# Shaping a minibinder for a bacterial DUF1905 protein

The target, a bacterial DUF1905 domain-containing protein: MSKIFKIYSQVWRWPGDMGWHFVTLPKNLSADIKKVGKRYGAGFVKVKVTVGKSTWVTALFPHKESESYLLSIKQNIRKKEGIWENDKIKASFVLEK

The starting binder, 88 residues long: PPLTPRLEFLIEFMLAVSVIAVGDRGDPDAFREDVALARAAARAIQKDFPGVSVETILEIFRRLGERGENGGEVVSPEAILAILERAQ

Predicted structure:
Amino acid sequence: MSKIFKIYSQVWRWPGDMGWHFVTLPKNLSADIKKVGKRYGAGFVKVKVTVGKSTWVTALFPHKESESYLLSIKQNIRKKEGIWENDKIKASFVLEK
Amino acid sequence: PPLTPRLEFLIEFMLAVSVIAVGDRGDPDAFREDVALARAAARAIQKDFPGVSVETILEIFRRLGERGENGGEVVSPEAILAILERAQ
Repeated sequence: MSKIFKIYSQVWRWPGDMGWHFVTLPKNLSADIKKVGKRYGAGFVKVKVTVGKSTWVTALFPHKESESYLLSIKQNIRKKEGIWENDKIKASFVLEK
Repeated sequence: PPLTPRLEFLIEFMLAVSVIAVGDRGDPDAFREDVALARAAARAIQKDFPGVSVETILEIFRRLGERGENGGEVVSPEAILAILERAQ
């Protein structure tokens, strides 16, 4: 049974016209994620994320500036869940292989 | 051009989303969204680093895919390339 991680984090938008939205994970989770997550490339970790009624597979991206991970909240999820830039959202996730 | 932290992040984001897209091929809506994210990353690279060629991106992809905890990424470079070509 996989550990369930839970966060309550603010959504921010990547600068420019890309439209990407992220949440930055609290730093206190980074050590656990590095310990148990399967890392790919330069360190991304696959996750299954739940926000509201939506569940999808994506990745956590290591982010040196925040010393933590970024989680992308893609557009179809934002539309379904009514998520906008600067909203604080509750998310849960489990690490994938 | 040198591999700056910003360039590395954009390529890593593109790689990760491409791997997710391959896994989502059986779900057309998820696949389309993942491809759109990968295409946006490619456009960001072209905009912010106009001297970076597709061949350079693919070489960085191969090196990053090979650096995984298990000695490399299982997703084929050819599948990733097909996703990148749609991003243009």

The site centres on the target's aromatic residues Trp14, Trp20, Phe22, Phe44 and Phe61. Around them lie its Lys46, its Lys74 and a loop running from Arg39 to Gly43. The binder lays its first helix across the aromatic rings, while its second and third helices reach the flanks. All structures and outcomes here come from a structural model, so they are plausible predictions that no experiment has checked.

## Round 1

What happens with valine in place of both Phe9 and Phe13? On the first helix, Phe9 touches the target's Trp14 and Leu70, and Phe13 its Trp20, Phe22 and Phe61.

The variant comes out about level in the prediction, so the start remains the working design. Val9 keeps only the target's Trp14, while Val13 keeps all the old partners. Smaller nonpolar side chains apparently suffice here.

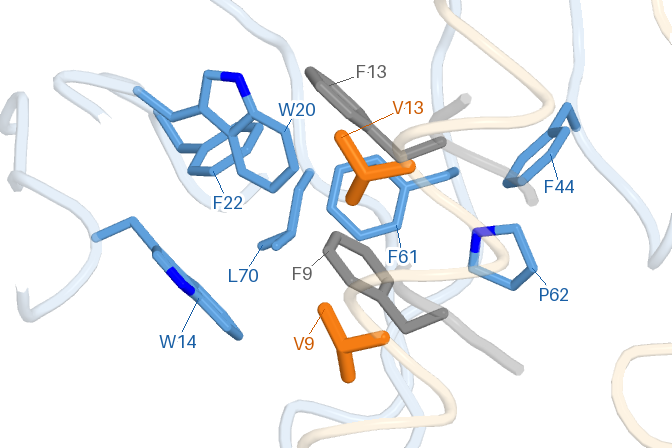
Valine in place of Phe9 and Phe13, with old side chains gray, new ones orange and target residues, including Trp14, Trp20 and Phe61, blue. These views use one predicted model apiece and draw its polar contacts as dashes; the discussion ignores those that don't recur across predictions.

## Round 2

How does the binder fare with tyrosine in place of Leu10 and isoleucine in place of Ala16? Both sit on the first helix, Leu10 against the target's Trp20 and Ala16 against its Phe44 and Phe61.

This pair comes out far behind. The model cannot place the binder reliably, so there are no new contacts to read. Either larger side chain could crowd the aromatic surface.

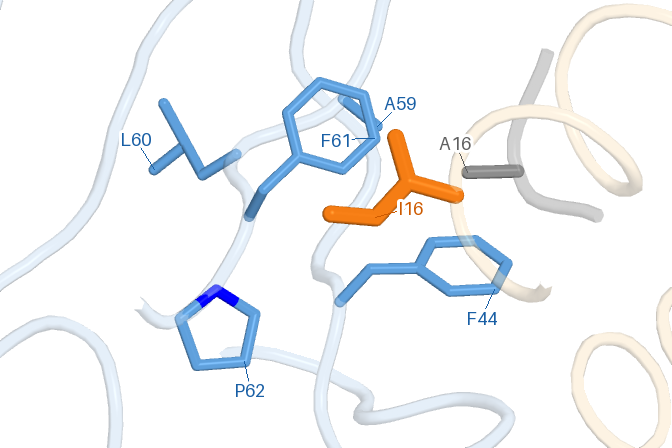
Isoleucine in place of Ala16, overlaid on the working design's pose near the target's Phe44 and Phe61.

## Round 3

What does glutamine in place of Ala40 do? This second-helix alanine rests on the target's Trp20.

The prediction puts it far ahead, and Gln40 joins the working design. It still lies against the target's Trp20, and now hydrogen-bonds to that residue and to the backbone of Met18. An amide can both donate and accept hydrogen bonds, which probably suits this edge of the site.

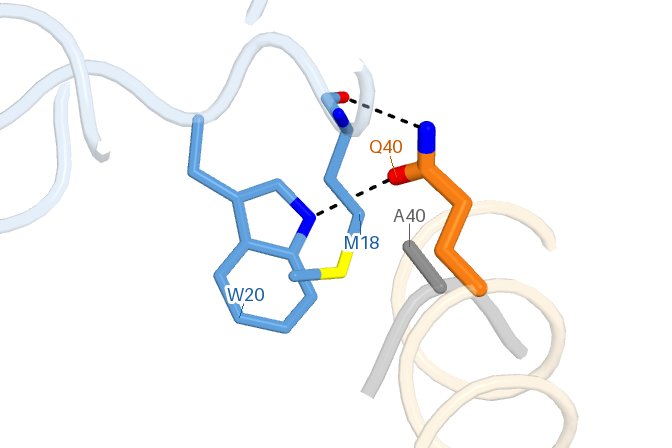
Glutamine in place of Ala40, beside the target's Met18 and Trp20.

## Round 4

What follows from leucine in place of Phe13 and arginine in place of Leu37? Phe13 meets the target's Trp20, Phe22 and Phe61, and Leu37, on the second helix, meets its Lys74.

The variant falls far behind. Leu13 loses the target's Phe61, while Arg37 hydrogen-bonds to its Ser72 and stays against Lys74. The binder's Glu12 also loses hydrogen bonds to the target backbone at Ala42 and Phe44. Poorer aromatic packing or neighbouring positive charges could be responsible.

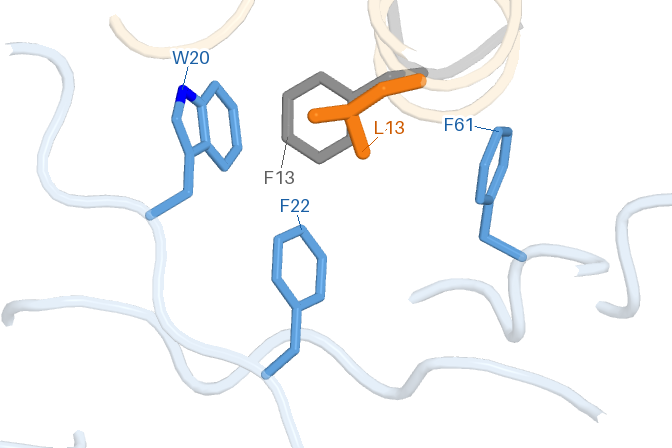
Leucine in place of Phe13, among the target's Trp20, Phe22 and Phe61.

## Round 5

What about leucine in place of Phe9 and methionine in place of Ala16? Phe9 contacts the target's Trp14 and Leu70, and Ala16 its Phe44 and Phe61.

Together they come out far behind. On the target, Leu9 trades Leu70 for Phe61, and Met16 adds Ala59. The binder's Glu12 again loses its bonds to the target backbone. Bulk at position 16, one helical turn away, may displace it, though the two substitutions are not separated.

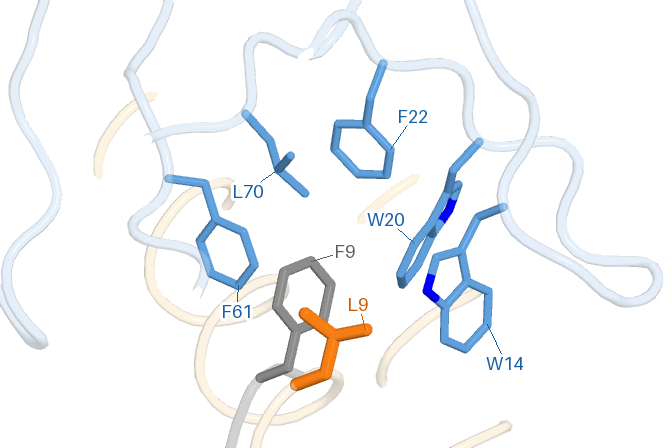
Leucine in place of Phe9, near the target's Trp14, Phe61 and Leu70.

## Round 6

Does isoleucine in place of Leu15 matter? This first-helix leucine leans on the target's Phe44.

The prediction is essentially unchanged, and Leu15 stays. Ile15 only grazes that ring, which suggests that this contact contributes little.

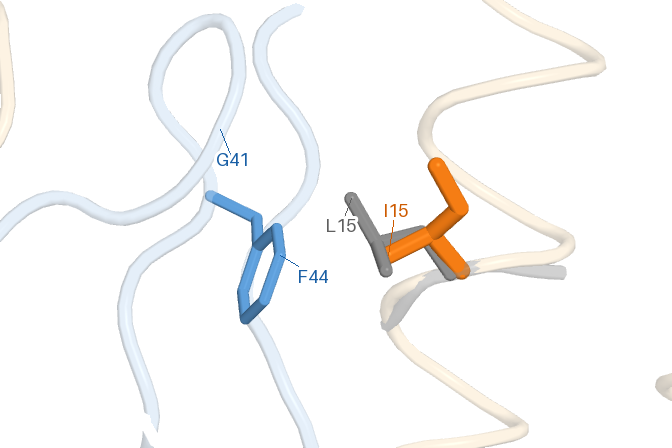
Isoleucine in place of Leu15, by the target's Gly41 and Phe44.

## Round 7

How does methionine in place of Gln40 compare? The glutamine touches the target's Trp20 and hydrogen-bonds to it and to the Met18 backbone.

Methionine comes out behind. It lies against both target residues but makes neither hydrogen bond. Since the two side chains are similar in size, glutamine's advantage probably lies in its polar tip.

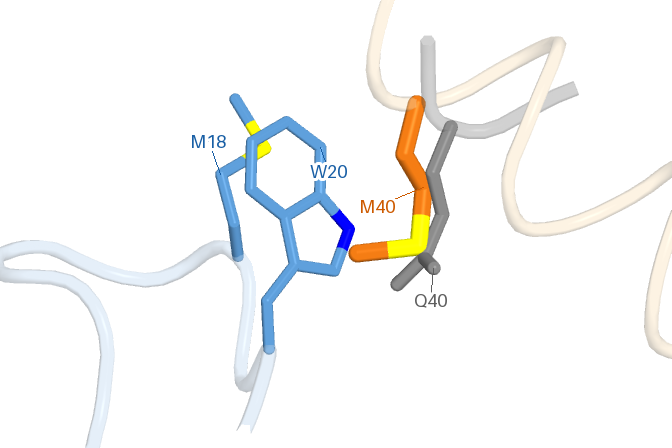
Methionine in place of Gln40, next to the target's Met18 and Trp20.

## Round 8

What is the effect of arginine in place of Ala16, whose methyl group sits against the target's Phe44 and Phe61?

This substitution lands far behind in the prediction. Arg16 keeps both rings and reaches the target's Ala59, but the binder's Glu12 loses its hold on the target's Ala42 and Phe44. A long, charged side chain seems a poor match for this tight, nonpolar spot.

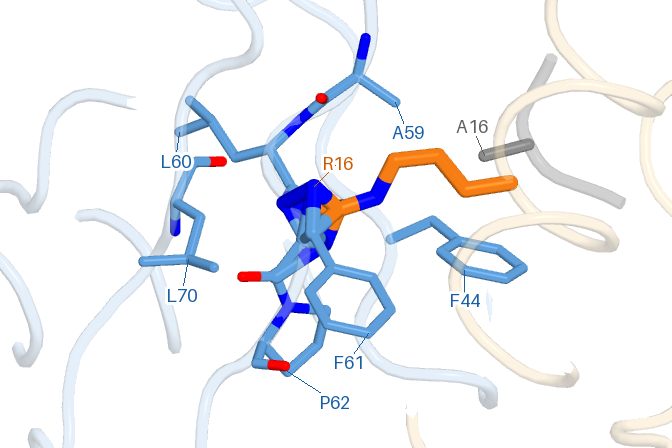
Arginine in place of Ala16, with the target's Phe44, Ala59 and Phe61.

## Round 9

And lysine in place of Ala16, against the same two target rings?

Lysine comes out behind, though by less than arginine. It too reaches the target's Ala59, while the binder's Glu12 loses its backbone partners and Ile20 leaves the target's Val57. Every larger residue tried at position 16 belongs to a trailing variant, which points to limited room.

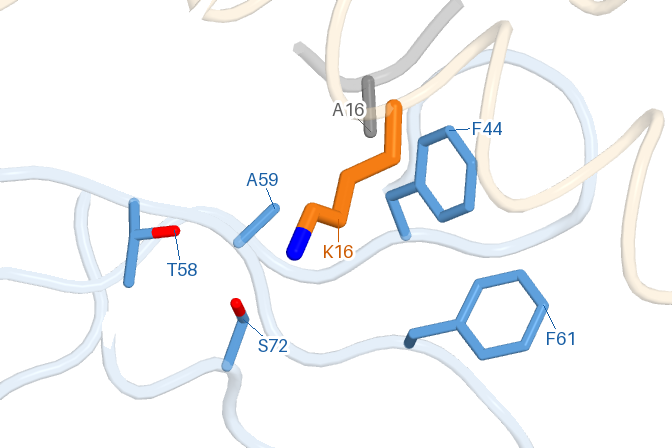
Lysine in place of Ala16, with the target's Phe44, Ala59 and Phe61.

## Round 10

What comes of alanine in place of Gly68 and glutamine in place of Val74? Gly68, on the third helix, just brushes the target's Tyr40, and Val74, in a binder loop, touches the target's Gly41.

The pair comes out far ahead, and both enter the working design. Each new side chain settles against the target's Tyr40, and Gln74 hydrogen-bonds to its Gly41 backbone, although the binder's Asp34 loses a salt bridge to the target's Lys74. Better coverage of the target loop is a likely reason, and alanine also favors a helix more than glycine does. Neither substitution can be credited alone.

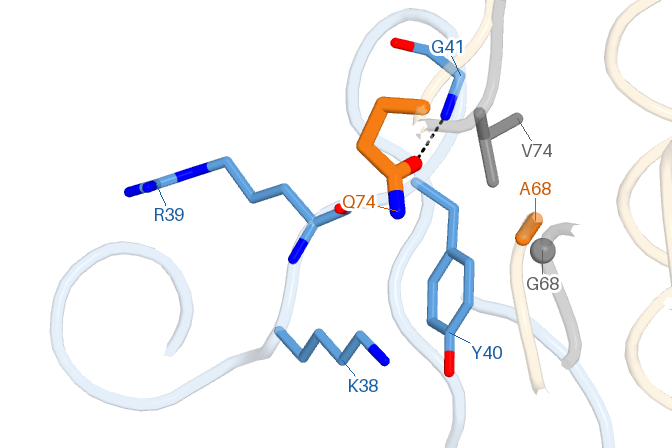
Alanine in place of Gly68 and glutamine in place of Val74, along the target's Arg39, Tyr40 and Gly41.

## Round 11

What happens with leucine in place of Phe9 and methionine in place of Glu12? Phe9 now touches the target's Trp14, Trp20, Phe22 and Phe61. Glu12 lies against its Gly41, Ala42, Phe44 and Phe61, and hydrogen-bonds to the backbone of Ala42 and Gly43.

The prediction places this variant far behind. Leu9 gains the target's Leu70 but gives up Trp20 and Phe22. Met12 touches the target's Ala42, Phe61 and Pro62 without hydrogen bonds. Both the thinner aromatic contact and the missing carboxylate may contribute.

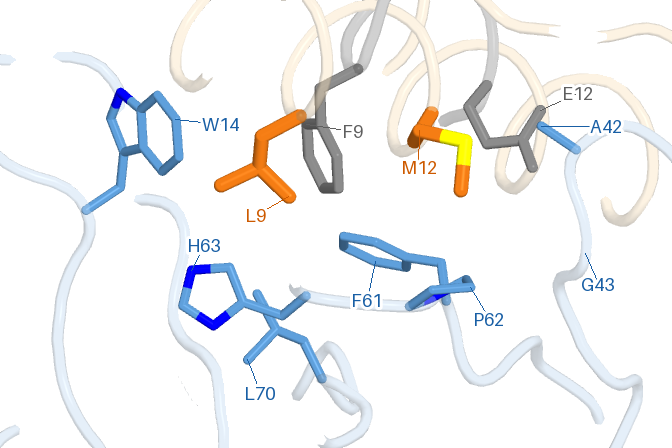
Leucine in place of Phe9 and methionine in place of Glu12, near the target's Trp14, Ala42 and Phe61.

## Round 12

How do arginine in place of Glu12 and histidine in place of Glu33 fare? Glu12 holds the target's loop around Ala42. Glu33, on the second helix, forms a salt bridge with the target's Lys74 and a hydrogen bond with its Asn76.

They come out far behind. Arg12 retains only the target's Ala42, including the backbone bond, and His33 merely touches its Asn76. Removing two acids may be costly against a site bordered by lysines.

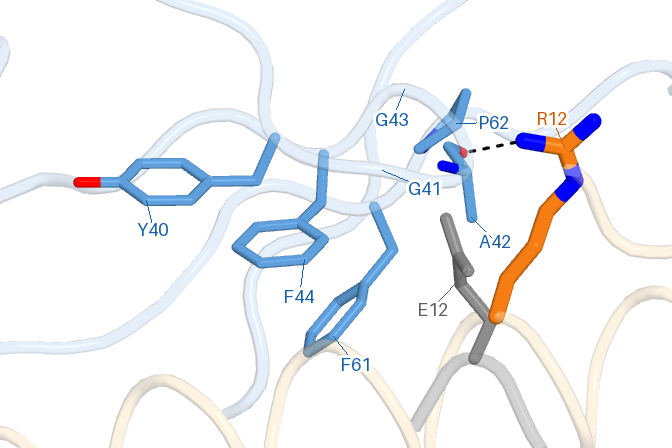
Arginine in place of Glu12, by the target's Ala42, Gly43 and Phe44.

## Round 13

What about histidine in place of Leu10 and aspartate in place of Ile20? Leu10 rests on the target's Trp20, and Ile20, further along the first helix, on its Lys46, Val57 and Thr58.

The variant ends far behind, with no dependable placement on the target. Both substitutions make a nonpolar contact polar, but this round cannot show which matters.

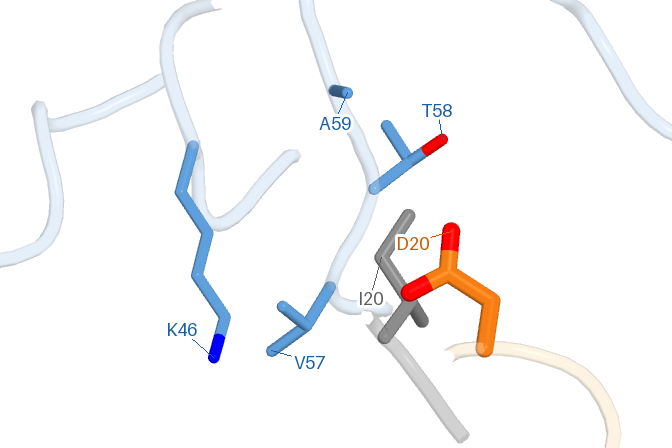
Aspartate in place of Ile20, with the target's Lys46, Val57 and Thr58.

## Round 14

What do tryptophan in place of Phe13 and phenylalanine in place of Glu69 do? Phe13 sits among the target's Trp20, Phe22 and Phe61. Glu69, on the third helix, hydrogen-bonds to the target's Tyr40 and pairs with its Lys46.

In the prediction they fall far behind. Trp13 keeps the old partners and adds the target's Ser72, while Phe69 hardly reaches its Lys46. The binder's Glu12 also loses its bonds to the target loop. The cause could be the lost salt bridge, the larger ring at position 13, or both.

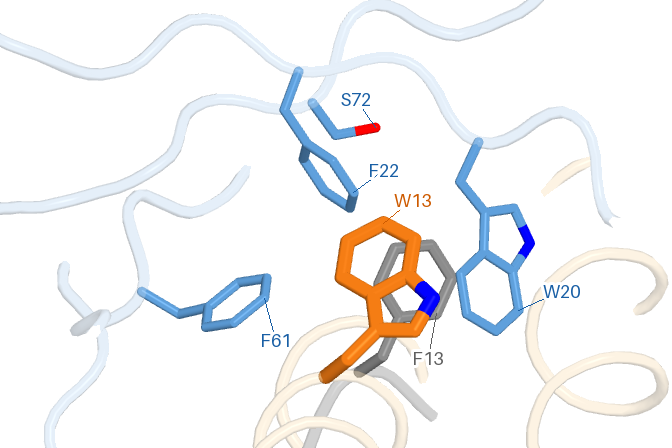
Tryptophan in place of Phe13, among the target's Trp20, Phe22, Phe61 and Ser72.

## Round 15

What follows from tyrosine in place of Glu12 and glutamate in place of Gln40? Glu12 hydrogen-bonds to the target backbone at Ala42 and Gly43, and Gln40 to the target's Trp20 and Met18 backbone.

This pair comes out far behind. Tyr12 touches the target's Ala42 and Pro62 but bonds to neither. Glu40 keeps the target's Trp20 and loses Met18, plausibly because a carboxylate has no hydrogen to offer a backbone carbonyl. Either loss could count.

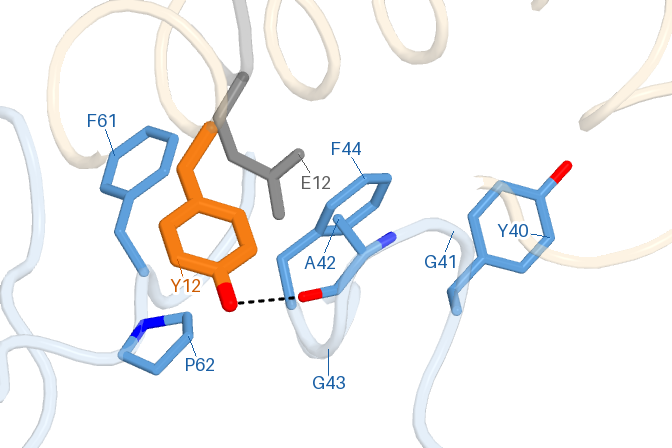
Tyrosine in place of Glu12, near the target's Ala42, Gly43 and Pro62.

## Round 16

How does the binder fare with aspartate in place of Ile20 and arginine in place of Ala36? Ile20 touches the target's Lys46, Val57 and Thr58, while Ala36, on the second helix, has no consistent partner.

The variant comes out ahead and becomes the working design. Asp20 hydrogen-bonds to the target's Thr58 and Ala59 backbone and forms a salt bridge with its Lys74. Arg36 hydrogen-bonds to the target's Gln75. Together these links seem to outweigh the binder's Glu12 letting go of the target's Ala42. Because Asp20 is accommodated here, His10 becomes the likelier problem in round 13.

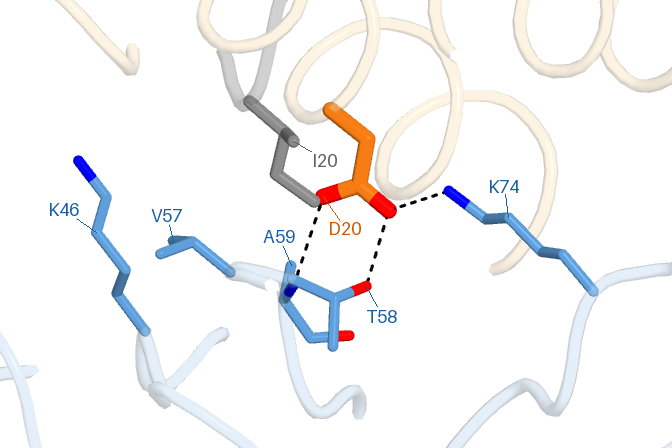
Aspartate in place of Ile20, with the target's Thr58, Ala59 and Lys74.

## Round 17

What is the effect of aspartate in place of Leu37, which lies against the target's Lys74?

The two designs come out about even, and Leu37 is kept. Asp37 only skims the target's Trp20 and forms no salt bridge with its Lys74, so the leucine's contact appears dispensable.

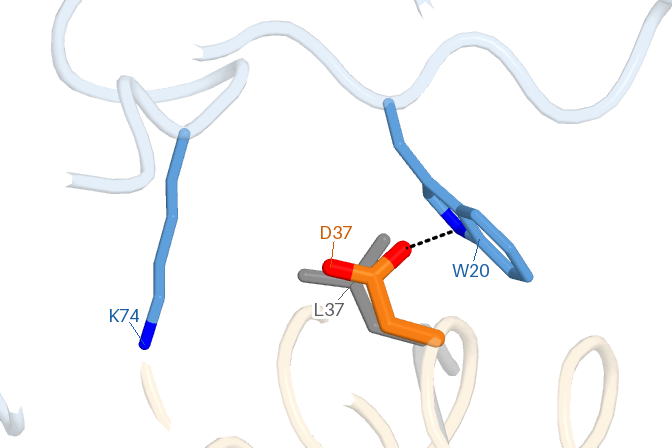
Aspartate in place of Leu37, near the target's Trp20 and Lys74.

## What this target wants

The best design overall is that of round 16, far ahead of the start in the prediction. It carries Asp20, Arg36, Gln40, Ala68 and Gln74.

Its sequence: PPLTPRLEFLIEFMLAVSVDAVGDRGDPDAFREDVRLARQAARAIQKDFPGVSVETILEIFRRLGERAENGGEQVSPEAILAILERAQ

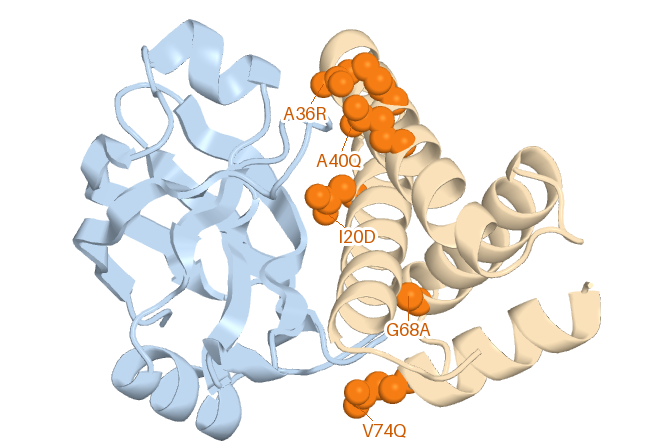
The final complex, with the target pale blue, the binder pale orange and side chains that differ from the start as orange spheres.

The predictions favor a nonpolar first-helix face over the target's aromatic rings, made of the binder's Phe9, Leu10, Phe13 and a small Ala16. Valines at 9 and 13 are tolerated together, and positions 15 and 37 allow some change.

Around that core, they favor polar side chains with specific partners. The clearest case is the amide of Gln40, which bonds to the target's Met18 and Trp20. Ala68 and Gln74 are favored as a pair against the target's Tyr40, as are Asp20 and Arg36 toward its Thr58, Lys74 and Gln75.

The predictions disfavor bulk at binder position 16 and methionine at 40. Variants that replace Leu10, Glu12, Glu33 or Glu69, or put leucine or tryptophan at 13, also trail. Each of those carries a second substitution, so keeping the original residues is a sensible default whose individual value remains uncertain.